# Side-Chain Preferences at a Helical Surface of a YCII-Related Protein

The binder covers a mostly helical surface of its target, a YCII-related domain-containing protein. Two stretches of the target chain form this surface, placing prolines and other nonpolar residues beside acidic and polar side chains. The binder is a helical miniprotein of 87 residues that meets them with its first and third helices.

Target sequence: MKTFLITYMYDTESSTIDQLRPPHRVFLAQLKEEGKLVGSGRLVEGTGAGNAIIILQLSENSTIADVENLLEDDPFCNHNAIDGRTIQVWDPTLKIWD

Starting binder: SERRRRFREHKARMLRALYNAMAAISRGGVPSEEFLAAGRAGYEGFEPREREQQRAKLRRRARLAREFLPEAGRREIEEFVERVLNR

Co-folded model of the target and the binder:
Amino acid sequence: MKTFLITYMYDTESSTIDQLRPPHRVFLAQLKEEGKLVGSGRLVEGTGAGNAIIILQLSENSTIADVENLLEDDPFCNHNAIDGRTIQVWDPTLKIWD
Amino acid sequence: SERRRRFREHKARMLRALYNAMAAISRGGVPSEEFLAAGRAGYEGFEPREREQQRAKLRRRARLAREFLPEAGRREIEEFVERVLNR
């Protein structure tokens, strides 16, 4: 399995983000049912950039381009509601999930 | 390829219709005829051999959507999806 860390940046006071959060959660729930979602959630405080993360576990053959295509299904992305995102391949040397 | 690009476009159109319908229902309203027409256009754009799988996926998303809608709107999102899939 290959692990990806996605970080979203958006306006935390955006009414558009608030309106899209329920369908965004449906998108995440679908990924969870498919066995692709390790976890997701808001970044509520800290010193770094970013407002939310999504951690995916996909097949070893998966690429960043595959993740970009998958994220087009996310309402936050296909309604152009986010200001930016980053996608990184993550090597979780130590983890408590399989 | 051109086929994969068209597939993604139809999927995106259909999913946007579903998400817009959810937003309307969440506000106590009903999905507009424009959302329904957009959803149908997305669904009908798939190749016939793709449609069975896409019907199943959209229905599964509607069932998941119930968990994120007020009780009063849960039947409405499933009814919207059936109207998209069944002209």

Every structure here is predicted, and every binding outcome is inferred from those predictions without measurement. Each round compares one replacement with the baseline, the best design so far.

## The middle of helix 1

In the first round, the Tyr19→Phe variant is predicted to bind about as tightly as the baseline. The binder's tyrosine rests against target Pro23 and Pro75; phenylalanine keeps both and adds Leu20 and His79, while binder Arg61 gains contact with target Val26. The hydroxyl appears dispensable in this setting, but removing it brings no advantage, and tyrosine stays.

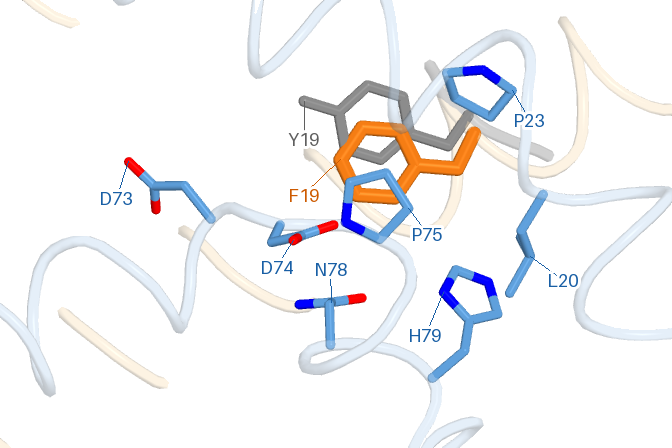
Tyr19→Phe, with the old side chain in gray, the new one in orange and target residues, including Leu20, Pro23, Pro75 and His79, in blue. The close-ups each come from a single predicted structure, whose polar contacts are dashed; some don't hold up in repeat predictions, and the text doesn't count them.

Should the binder instead carry Tyr19→Lys, its affinity is expected to fall. The variant cannot be placed reliably on the target. Since phenylalanine is tolerated, the target's prolines probably suit a broad aromatic ring better than a flexible, charged chain.

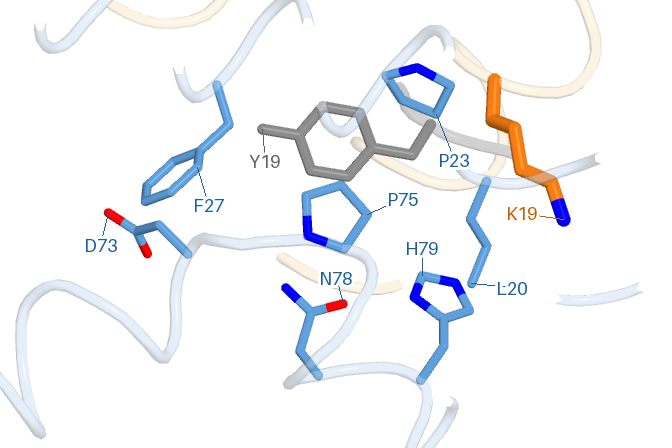
Tyr19→Lys beside target Pro23, Phe27, Asp73 and Pro75.

For Arg16→Ser, the predicted effect on binding is neutral, and the baseline stands. Arginine lies against target His79, which serine only grazes, and binder Leu64 also loses contact with target Glu33. The starting design seems able to do without a long side chain here.

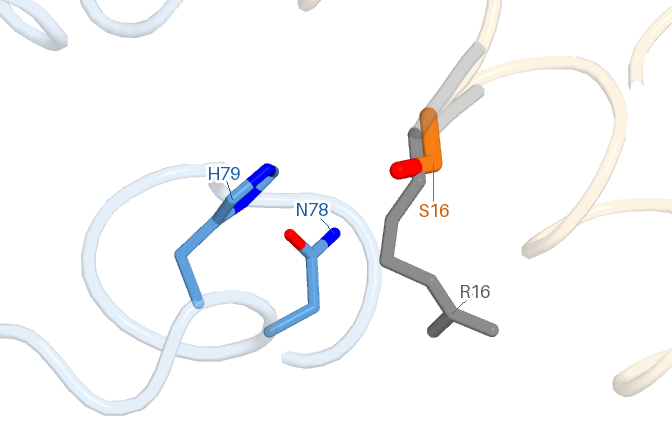
Arg16→Ser beside target Asn78 and His79.

Met22→Tyr makes the binder a poorer partner in the prediction. Methionine fits against target Pro22, Pro23 and Val26, whereas the variant has no dependable bound arrangement. A flexible chain may follow this nonpolar patch more readily than a rigid, bulkier ring.

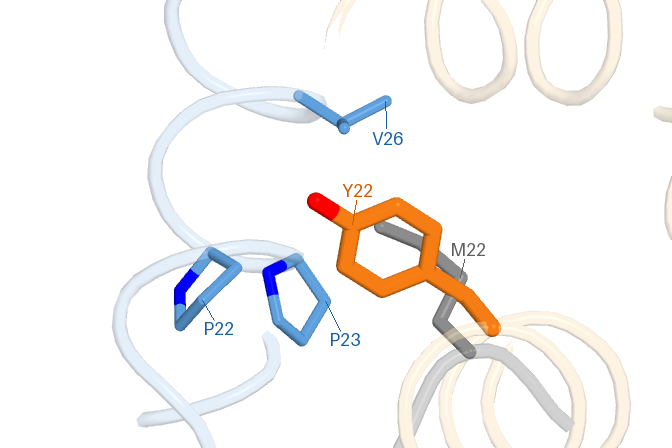
Met22→Tyr with target Pro22, Pro23 and Val26.

## The nonpolar face of helix 3 and the start of helix 1

The complex with the Leu64→Ala variant is modelled as less tight than the baseline. On helix 3, leucine spans target Ala29, Gln30 and Glu33. The variant's placement is uncertain, but a methyl group would plausibly leave much of that surface uncovered.

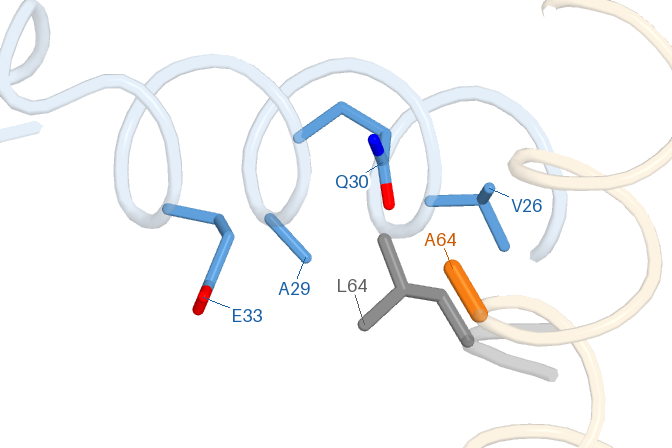
Leu64→Ala with target Val26, Ala29, Gln30 and Glu33.

With Ala65→Leu at the next position, predicted affinity falls. Alanine only brushes target Val26, and the leucine variant yields no trustworthy complex. Light contact need not mean that there is room for a larger residue.

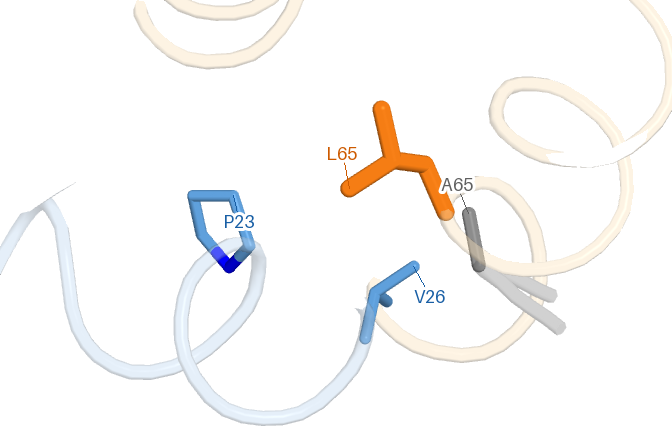
Ala65→Leu near target Pro23 and Val26.

Arg8→Tyr, early in helix 1, is computed to be unfavorable for binding. Arginine sits at the edge of contact with target Asn69 and Glu72, and the variant's position is unresolved. Losing a positive charge near the glutamate may matter, although such faint contacts explain little.

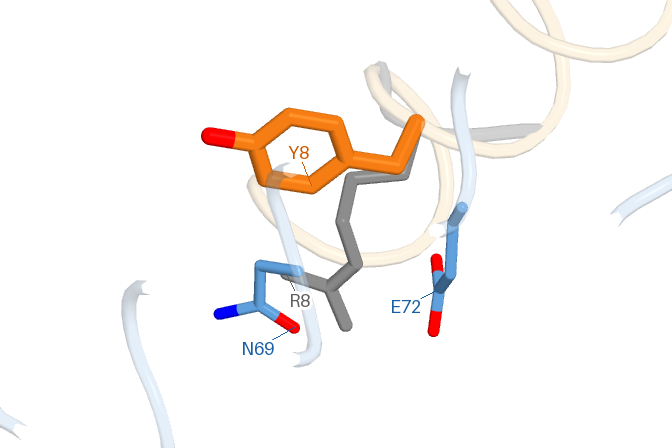
Arg8→Tyr, overlaid on the baseline pose, near target Asn69 and Glu72.

Back on helix 3, Ala65→Tyr weakens predicted binding. Where alanine skims target Val26, tyrosine leaves the binder without a reliable fit. Aliphatic and aromatic enlargements thus fare alike, suggesting that space here is limited.

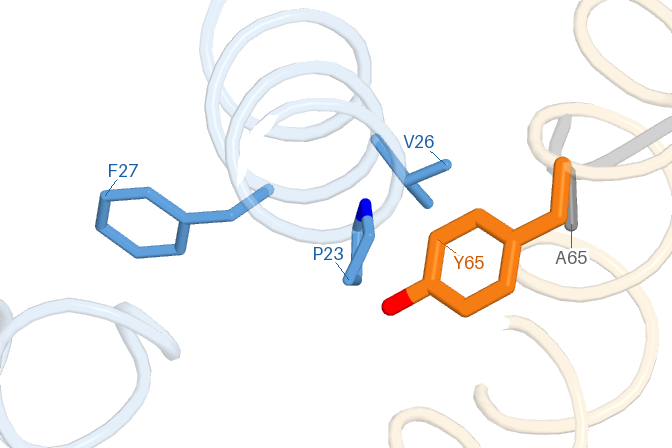
Ala65→Tyr, overlaid on the baseline pose, near target Pro23, Val26 and Phe27.

The Phe68→Trp variant is predicted to bind far more tightly and becomes the baseline. Phenylalanine on helix 3 touches target Pro22, Arg25, Val26 and Ala29, while tryptophan keeps only Arg25 and Val26. Along helix 1, binder Arg8 gains a salt bridge to target Glu72, Tyr19 a hydrogen bond to the backbone of target Asp73, and Ser26 a contact with target Pro22. Binder Met22 and Leu64 lose target Pro22 and Glu33, respectively. The broad indole may seat the whole binder differently, so that some of the benefit arises far from the replacement.

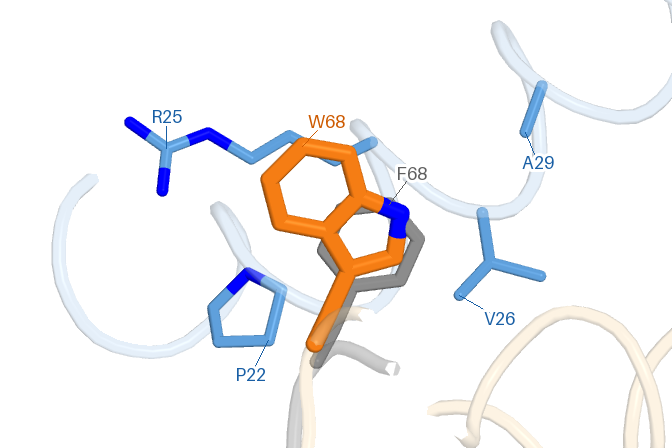
Phe68→Trp with target Pro22, Arg25, Val26 and Ala29.

## The edges of the interface

Should this baseline carry Arg16→Ala, its affinity is expected to fall sharply. The binder's arginine now hydrogen-bonds to the backbone of target Asn78 as well as lying against His79; with alanine, no convincing complex emerges. The earlier tolerance of serine may mean that arginine matters more in the Trp68 design, or that a polar residue suits this site better than alanine. Because the baselines differ, these readings cannot be separated.

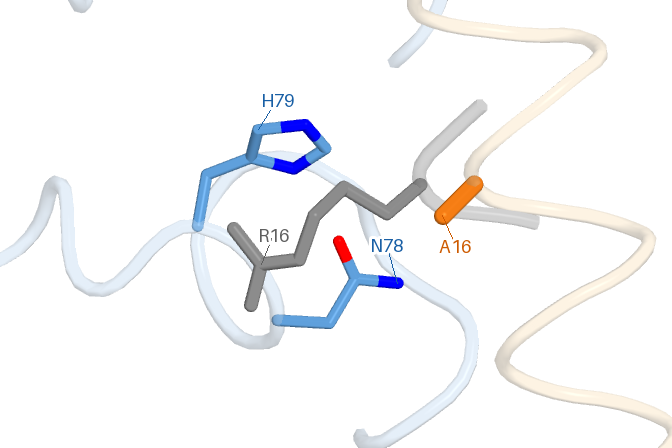
Arg16→Ala beside target Asn78 and His79.

For Arg63→Lys on helix 3, the computed verdict is unfavorable. Arginine forms a salt bridge with target Glu33, but lysine finds no lasting partner, and binder Ser26 loses target Pro22. As the charge is unchanged, arginine's reach and branched hydrogen-bonding group probably contribute.

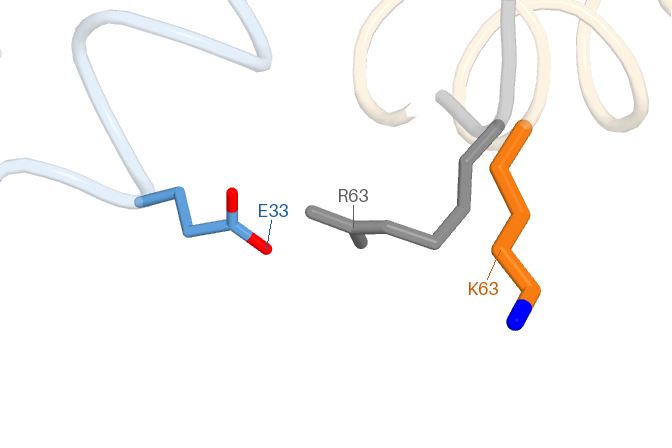
Arg63→Lys beside target Glu33.

Ser26→Gly on helix 1 makes the modelled binding much worse. Serine rests on target Pro22, whereas glycine holds no consistent contact, and neighbouring binder Arg27 parts from target Gln19. Besides removing a side chain, glycine may loosen this part of the helix.

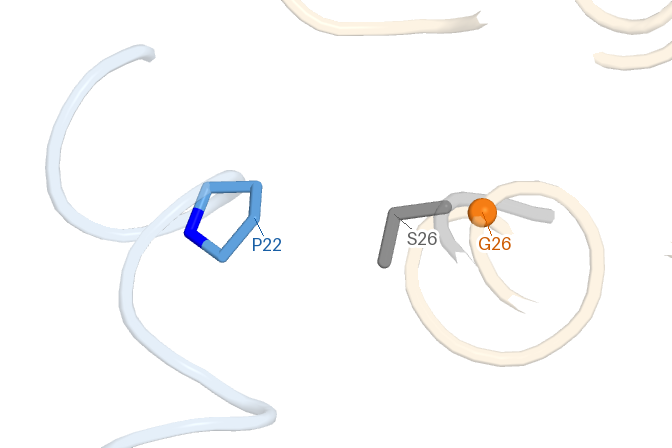
Ser26→Gly beside target Pro22.

## Around target Gln30, Asp73 and His79

The Lys57→Asp variant is predicted to bind less tightly than the baseline. This helix 3 lysine scarcely reaches target Asp73. Aspartate gains a hydrogen bond to target Gln30, but binder Ser26, Arg27 and Arg61 lose their respective contacts with target Pro22, Gln19 and Val26. A negative charge near Asp73 may shift the binder at a cost that the new bond cannot repay.

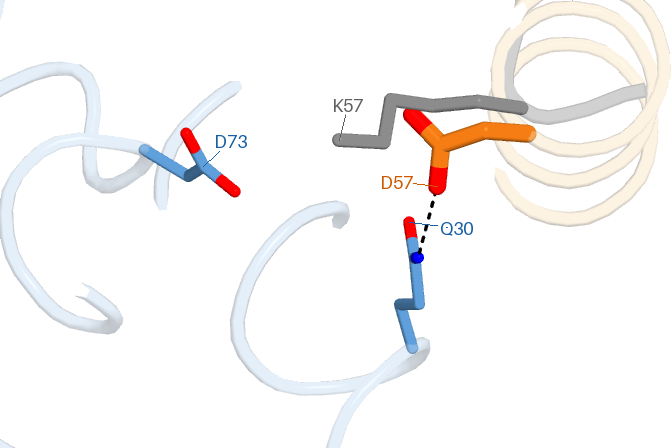
Lys57→Asp with target Gln30 and Asp73.

With Arg61→Tyr, a turn further along helix 3, predicted affinity rises greatly, and the replacement joins Trp68 in the baseline. Both side chains lie against target Val26 and Gln30 and hydrogen-bond to Gln30, but tyrosine gives up arginine's salt bridge to target Asp73. The contacts alone do not explain the gain. A rigid ring may cover the same surface with less loss of conformational freedom.

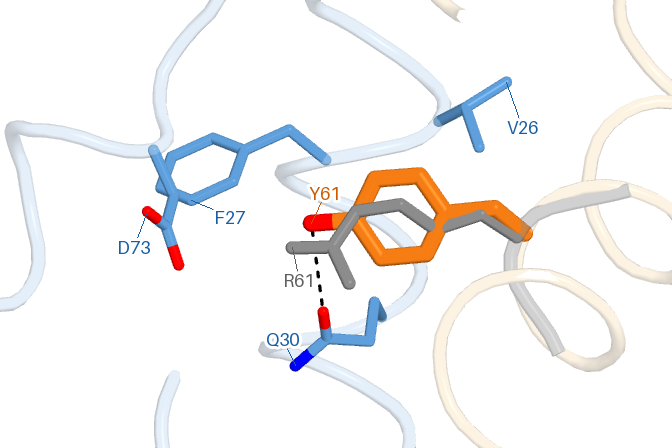
Arg61→Tyr with target Val26, Phe27, Gln30 and Asp73.

Asn20→Asp on helix 1 is computed to be neutral for binding and is not carried forward. Either residue hydrogen-bonds to target His79, suggesting that a short polar side chain serves here with or without a charge.

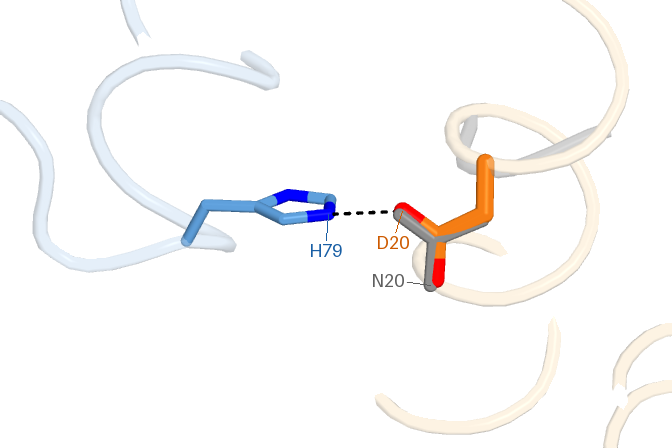
Asn20→Asp beside target His79.

Lys57→Glu leaves the binder with weaker predicted binding. In the Tyr61 baseline, lysine forms a salt bridge with target Asp73. Glutamate loses it and only brushes target Gln30, although binder Arg60 gains a hydrogen bond to the Gln30 backbone. Both acidic replacements at position 57 are therefore consistent with repulsion from Asp73.

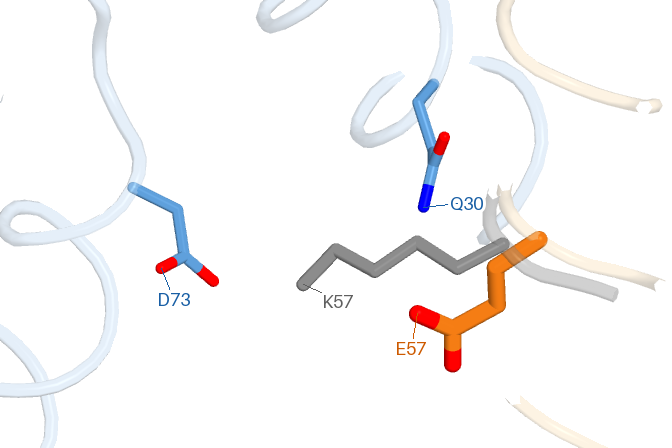
Lys57→Glu with target Gln30 and Asp73.

## The interface as a whole

The best design combines Phe68→Trp and Arg61→Tyr. Its interface is modelled with confidence, and it is predicted to bind far better than the starting binder.

Final binder: SERRRRFREHKARMLRALYNAMAAISRGGVPSEEFLAAGRAGYEGFEPREREQQRAKLRRYARLAREWLPEAGRREIEEFVERVLNR

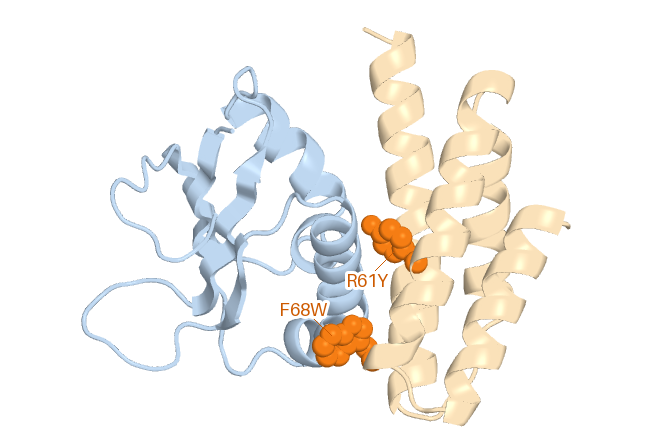
The final complex, with the target in pale blue, the binder in pale orange and the replaced side chains, Tyr61 and Trp68, as orange spheres.

The predictions favor aromatic and nonpolar side chains over the target's prolines and Val26. On helix 3, binder Trp68 and Tyr61 both meet that valine, while Leu64 covers target Ala29 and Gln30. On helix 1, position 19 takes tyrosine or phenylalanine against target Pro23 and Pro75, and position 22 prefers flexible methionine to tyrosine.

Around this centre, the predictions favor positive binder residues facing the target's acids: Arg8 at Glu72, Lys57 at Asp73 and Arg63 at Glu33. Binder Lys11 and Arg60 also form salt bridges, though neither is tested by replacement. With Trp68 present, binder Arg16 and Ser26 are worth keeping, and position 20 accepts asparagine or aspartate. The models disfavor lysine at binder positions 19 and 63, tyrosine at 8, acids at 57, bulk in place of Ala65, alanine at 16 or 64, and glycine at 26.